Scientist: The target is a Rap1a immunity protein domain-containing protein from Rhizobium.

Target sequence: MSSIAVAVLLAVVTSKSPTGFTDAGLLIADCNSSSRQLVSGYVIGWLDKWNRDDFLARRGIAQSIPNVRAMTNWGYFGESVGVDICISPQLDPAKITGMFCDFLTHNPTLKDAPAEDVMNTFTRGNFLCDKQ

Starting minibinder: QVYSRSERLFIRLAIEAYKKLKKFEEKADDGDEEAQELIEALKDFLAHLYERFKSGRAASFFRALR

The two are predicted to dock like this:
Amino acid sequence: MSSIAVAVLLAVVTSKSPTGFTDAGLLIADCNSSSRQLVSGYVIGWLDKWNRDDFLARRGIAQSIPNVRAMTNWGYFGESVGVDICISPQLDPAKITGMFCDFLTHNPTLKDAPAEDVMNTFTRGNFLCDKQ
Amino acid sequence: QVYSRSERLFIRLAIEAYKKLKKFEEKADDGDEEAQELIEALKDFLAHLYERFKSGRAASFFRALR
């Protein structure tokens, strides 16, 4: 899994996707400083966006049947926005932030990667629905 | 078997894709380029789902639809 996760991340970084506002190096620095709550803000923002995207993607998938192009496009899109991750509503966002900071500090070679790509890798490594 | 939320979603989608694939394969002739493109898109999608799920408990289901 880690080799596949690294390969996917590298492919995304080299594909000329739009540059986000945050890279992982900025979050690593914040994890290790008095600015750690900025990482919590990033995590909560990402999770809120994911929650809406997950709902909309699952609805779009359901509404796309039976149109071939729509259902395949929505299926691919759903995977890209995280319909495959499941995060317990009982899980404290502070705990998730701590897990993410641990992941960041154990993977410093990702410092120049977009934070959203690193977050995608982190959530799939820890919250994959299929593993629960 | 107890499937995850994600597995159930993609199992349903795979069933619908497979039904469409077989319907197009039955009715489309070799000269129908639009139908052949849809057939290839459906085959690619089902193969993709097998690659996604091949290491989990739904592997045999998705393998059967390739």

All structures and binding outcomes here are predictions, not measurements.

What happens with lysine in place of the binder's Val2 and glutamine in place of Glu7?

Colleague: That mutant is predicted to bind more weakly, so the starting design stays as the template. Gln7 still touches target Asp130 without the like-charge repulsion, and position 2 has no lasting contact either way. The contacts don't explain the decline.

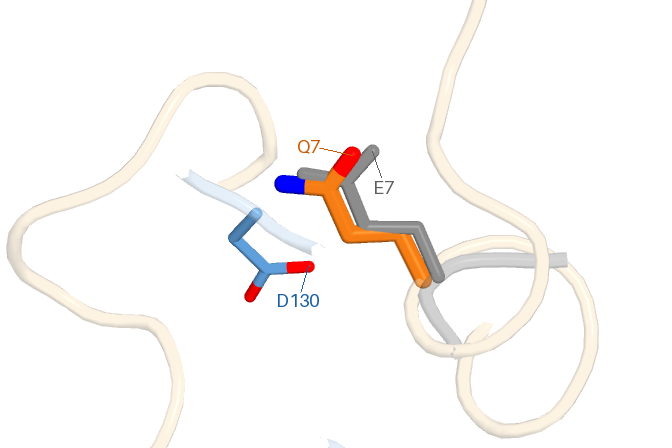
Glutamine (orange) in place of Glu7 (gray), with target Asp130 (blue). Throughout, dashed lines are the polar contacts of just the one model drawn; some don't hold up in repeat predictions, and the text doesn't count them.

Scientist: And glutamine in place of Glu7, tyrosine in place of Phe10 and tryptophan in place of His48?

Colleague: This combination is computed to be favorable and becomes the template. Tyrosine adds a hydroxyl and hydrogen-bonds to the target backbone at Gly75 and Glu79. The larger Trp48 gives up histidine's hydrogen bond to target Glu79 but covers Gly75 as well as Tyr76 and Glu79. Gln7 hydrogen-bonds to target Asp130. Any of these could contribute.

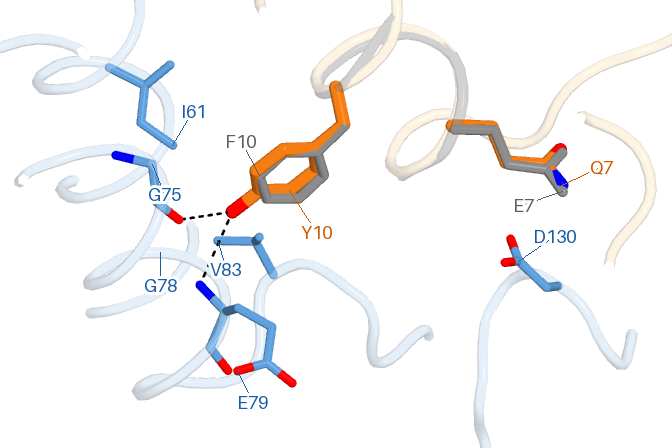
Tyrosine in place of Phe10 and glutamine in place of Glu7, with target Gly75, Glu79, Val83 and Asp130.

Scientist: What about lysine in place of Arg5 and leucine in place of Glu37?

Colleague: Binding is predicted to be much weaker. Lys5 loses arginine's salt bridge to target Asp54 yet remains near the positive Arg58, which may leave repulsion uncompensated. Leu37 also loses glutamate's slight contact with target Arg69.

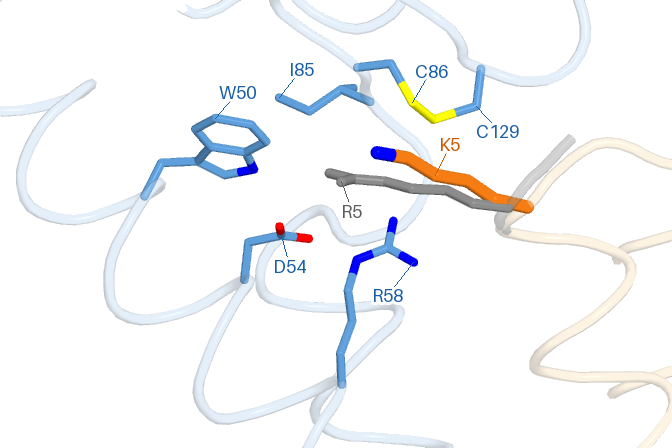
Lysine in place of Arg5, with target Asp54, Arg58 and Cys86.

Scientist: Methionine in place of Lys20, glutamine in place of Glu40 and tyrosine in place of Phe53?

Colleague: By the model, this mutant is less likely to bind. Met20 rests against target Pro66 and Met71, but its side chain cannot donate lysine's hydrogen bond to the Ile65 backbone. Binder Arg52 also loses its salt bridge to target Asp130. Either loss may matter, while contacts at positions 40 and 53 are unchanged.

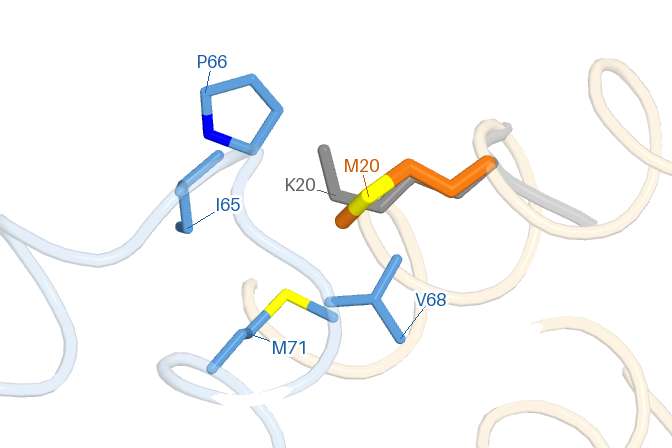
Methionine in place of Lys20, with target Ile65, Pro66, Val68 and Met71.

Scientist: How about valine in place of Ile11 and lysine in place of Gly56?

Colleague: The pair is computed to be strongly unfavorable, with no reliable placement on the target. Neither original residue makes a steady contact, so the interface offers no explanation. The binder's loop may need glycine's flexibility.

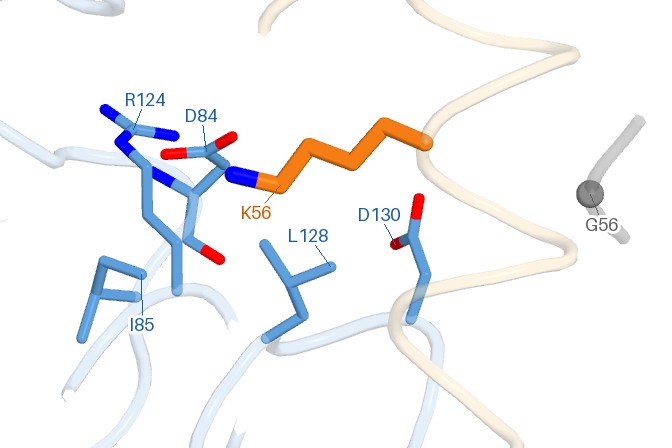
Lysine in place of Gly56, overlaid on the template's pose, with target Asp84, Arg124 and Asp130.

Scientist: Methionine in place of Ser4, glutamine in place of Leu9 and methionine in place of Asp44?

Colleague: The model makes binding far less likely and leaves the new contacts uncertain. In the template, Ser4 hydrogen-bonds to target Asp130, Leu9 lies against target Arg58 and Ile61, and Asp44 only grazes target Tyr76. Losing a small hydroxyl group or a nonpolar contact could be responsible.

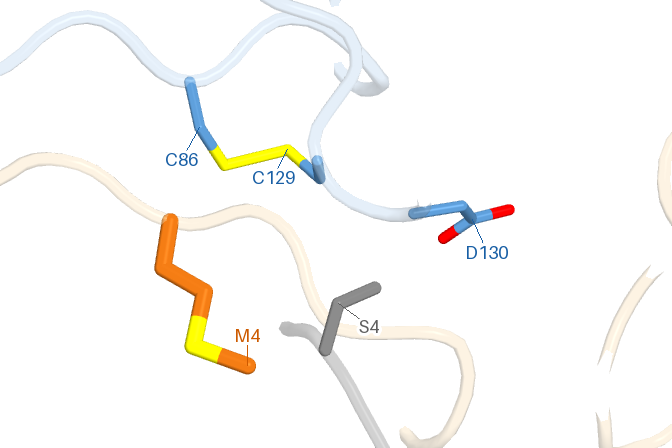
Methionine in place of Ser4, overlaid on the template's pose, with target Cys86, Cys129 and Asp130.

Scientist: What of leucine in place of Gln7, isoleucine in place of Leu9 and tryptophan in place of Phe53?

Colleague: That mutant is predicted to bind much more weakly, and its position is unresolved. Leucine cannot reproduce Gln7's hydrogen bond to target Asp130. Isoleucine branches closer to the backbone and may fit poorly against target Ile61, while tryptophan adds bulk where Phe53 scarcely reaches the target.

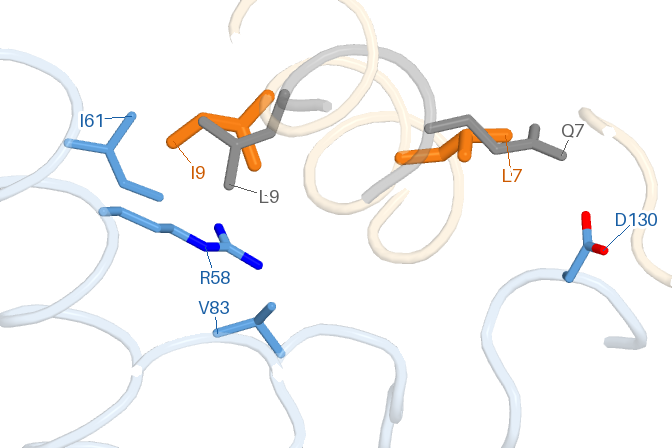
Isoleucine in place of Leu9 and leucine in place of Gln7, with target Arg58, Ile61, Val83 and Asp130.

Scientist: Aspartate in place of Ser4, lysine in place of Glu37 and glutamate in place of Arg52?

Colleague: Together they are computed to be highly unfavorable, giving no dependable complex. Binder Arg52 forms salt bridges with target Asp84 and Asp130, which glutamate would probably repel. Asp4 would also sit near target Asp130, and Lys37 near target Arg69, so each mutation could bring like charges together.

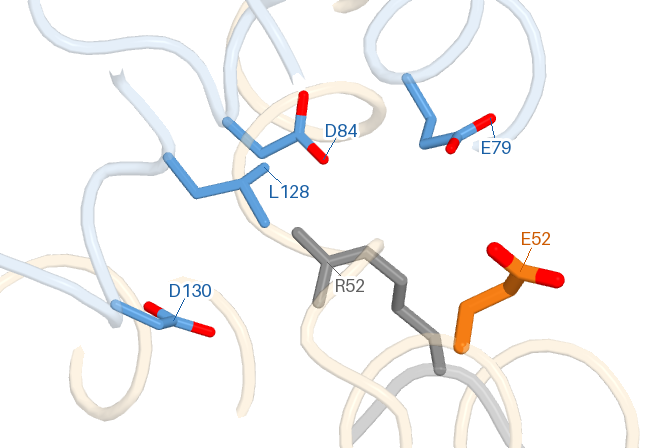
Glutamate in place of Arg52, overlaid on the template's pose, with target Glu79, Asp84 and Asp130.

Scientist: And valine in place of Arg52 with tyrosine in place of Phe53?

Colleague: This one is far less likely to bind, by the model, and has no settled position. Short, neutral valine cannot pair with those target aspartates. Tyr53 appears in an earlier mutant with a milder decline, which points toward the loss of arginine without isolating it.

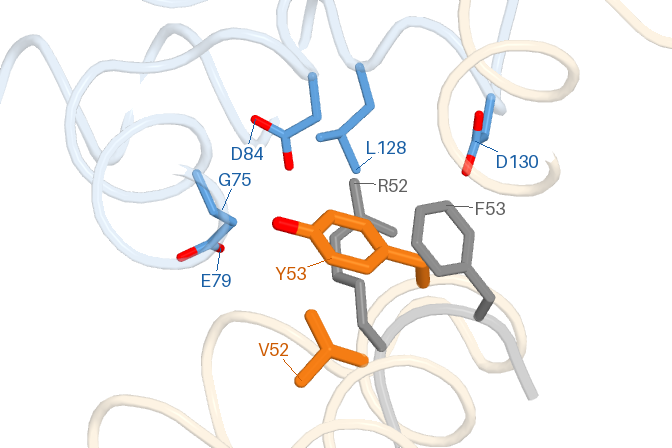
Valine in place of Arg52 and tyrosine in place of Phe53, overlaid on the template's pose, with target Glu79, Asp84 and Asp130.

Scientist: Threonine in place of Asp44 and alanine in place of Arg57?

Colleague: Much weaker binding is predicted, with no trustworthy arrangement. Asp44 only brushes target Tyr76, as Arg57 does target Cys129 and Asp130. Such marginal contacts don't account for so large a change.

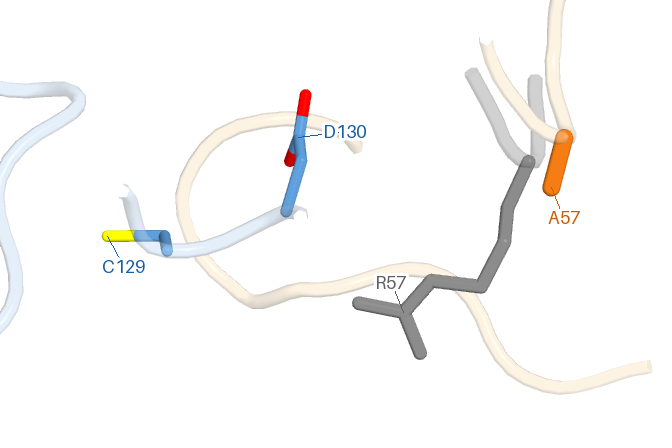
Alanine in place of Arg57, overlaid on the template's pose, with target Cys129 and Asp130.

Scientist: What about histidine in place of Ser4, glutamine in place of Ala41 and methionine in place of Phe45?

Colleague: These are computed to be very unfavorable, and the new contacts are unclear. Phe45, on the binder's second helix, covers target Thr72, Gly75 and Tyr76, and flexible methionine may replace its flat ring poorly. Ser4's hydrogen bond is also at risk, and Gln41 adds a longer polar group near target Arg69 and Thr72.

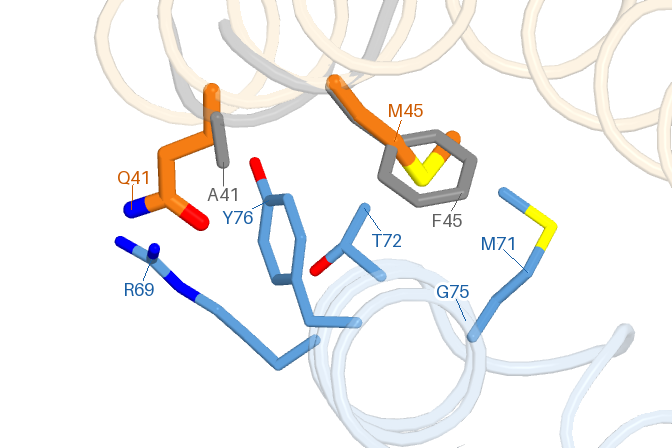
Methionine in place of Phe45 and glutamine in place of Ala41, overlaid on the template's pose, with target Arg69, Thr72, Gly75 and Tyr76.

Scientist: Asparagine in place of Leu38 and isoleucine in place of Ala41?

Colleague: This mutant is predicted to bind more tightly and becomes the template. Where alanine hardly reaches the target, Ile41 nestles against its Val68, Arg69 and Thr72. Asn38 keeps leucine's contact with target Val68, and binder Glu37 gains a salt bridge to target Arg69, though binder Lys20 loses its hydrogen bond. Fuller packing is a plausible cause, but the two mutations aren't tested separately.

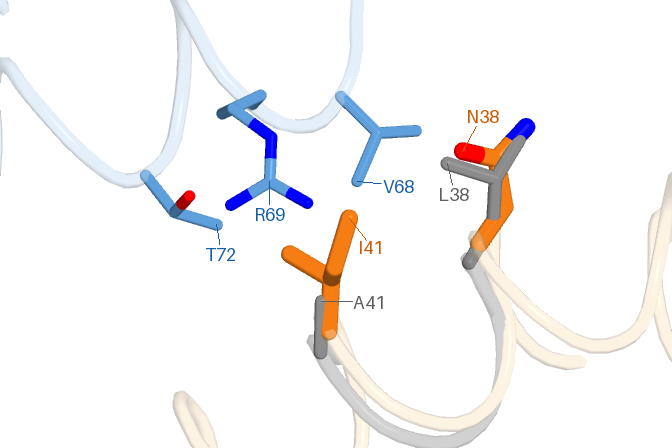
Isoleucine in place of Ala41 and asparagine in place of Leu38, with target Val68, Arg69 and Thr72.

Scientist: How about lysine in place of Arg5, asparagine in place of Tyr10 and lysine in place of Ala17?

Colleague: By the model, binding is much less likely, with no clear docking position. Asparagine is probably too short to match Tyr10's hydrogen bonds and its packing against target Ile61, Gly75 and Val83. Lys17 puts a charge near target Met71, and Lys5 keeps one near target Arg58.

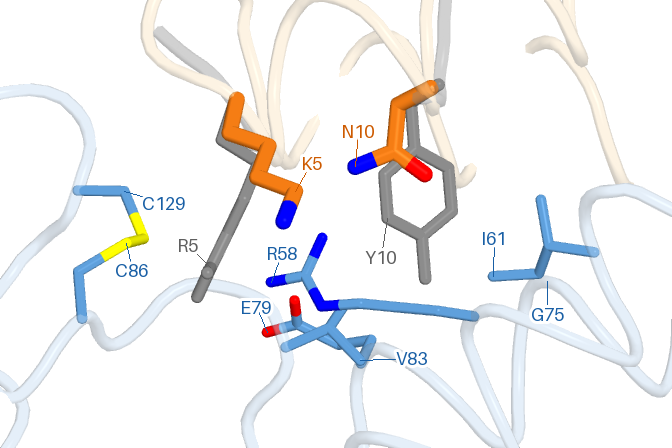
Asparagine in place of Tyr10 and lysine in place of Arg5, overlaid on the template's pose, with target Arg58, Ile61, Gly75, Glu79 and Val83.

Scientist: Histidine in place of Gln7 and phenylalanine in place of Arg57?

Colleague: The pair is computed to be unfavorable. His7 still touches target Asp130, but Phe57 loses arginine's faint contact with it, and binder Arg52 no longer forms a salt bridge there. Poorer charge pairing around that aspartate may be the cost.

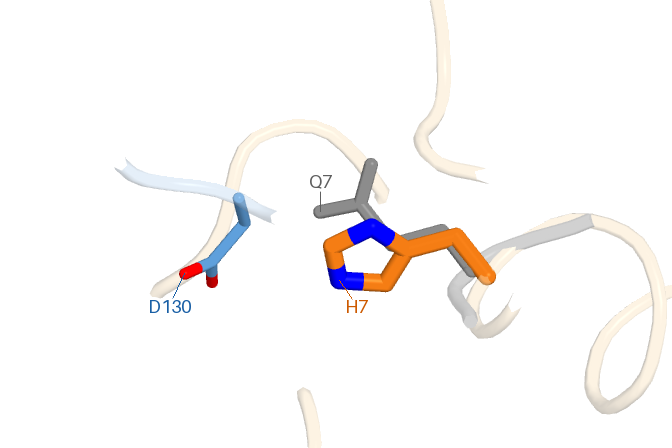
Histidine in place of Gln7, with target Asp130.

Scientist: Valine in place of Glu16, glutamine in place of Ala17 and lysine in place of Arg57?

Colleague: The mutant is predicted to bind far more weakly, and it sits differently on the target. Glu16 and, marginally, Ala17 meet target Met71 in the template, whereas none of the new residues holds a contact. Position 17 may have little room for a larger side chain.

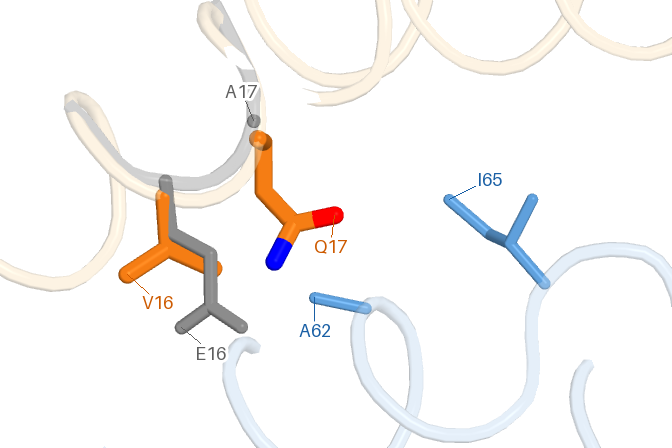
Valine in place of Glu16 and glutamine in place of Ala17, with the template overlaid on the new pose beside target Ala62 and Ile65.

Scientist: And lysine in place of Leu9 with arginine in place of Glu37?

Colleague: That is computed to be strongly unfavorable. Lys9 hydrogen-bonds to the backbone of target Val83, but gives up leucine's packing against Arg58 and Ile61 and brings positive charge near Arg58. Arg37 loses the salt bridge to target Arg69. Both charges seem ill-suited to these target arginines.

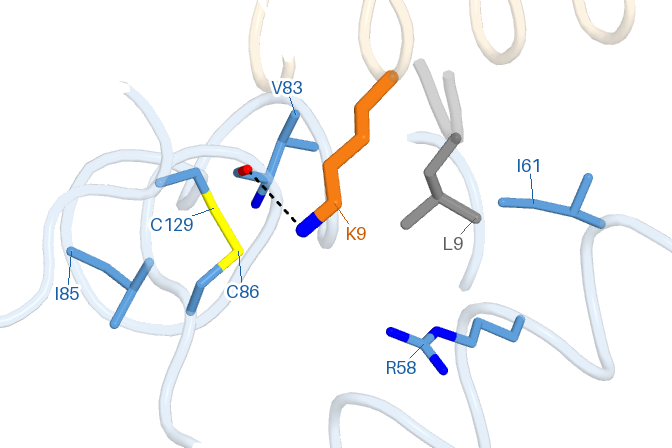
Lysine in place of Leu9, with target Arg58, Ile61 and Val83.

Scientist: Which design is best overall?

Colleague: The template carrying Gln7, Tyr10, Asn38, Ile41 and Trp48. It is predicted to bind far more tightly than the starting design, with a confidently modelled interface.

Its sequence: QVYSRSQRLYIRLAIEAYKKLKKFEEKADDGDEEAQENIEILKDFLAWLYERFKSGRAASFFRALR

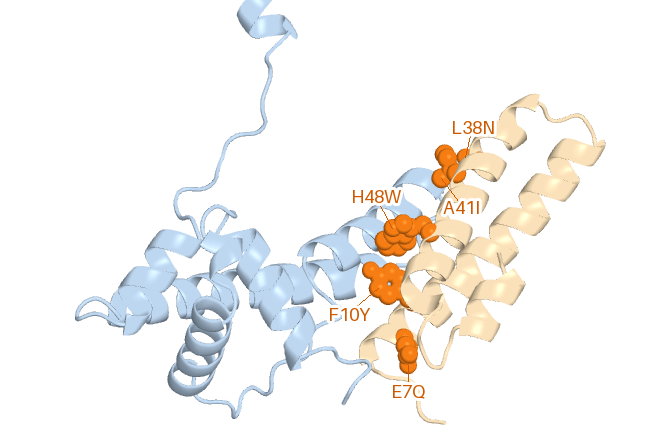
The final complex, with the target pale blue, the binder pale orange and the mutated side chains as orange spheres.

Scientist: So what does this target want from a binder?

Colleague: The predictions favor aromatic rings around the target's Gly75: binder Phe45, Trp48 and Tyr10, whose hydroxyl can reach the target backbone. They favor nonpolar side chains on either side, with binder Leu9 and Leu13 against target Ile61, and Ile41 and Leu42 against target Val68.

Among polar contacts, they favor binder Arg52 facing target Glu79, Asp84 and Asp130, neutral Ser4 and Gln7 beside that same Asp130, and binder Glu37 opposite target Arg69.

They disfavor removing binder Arg52, shrinking the aromatics, placing positive charge at positions 9 or 37, enlarging Ala17, or altering Arg5, Gly56 or Arg57. Because every mutant combines mutations, each of these preferences remains an inference.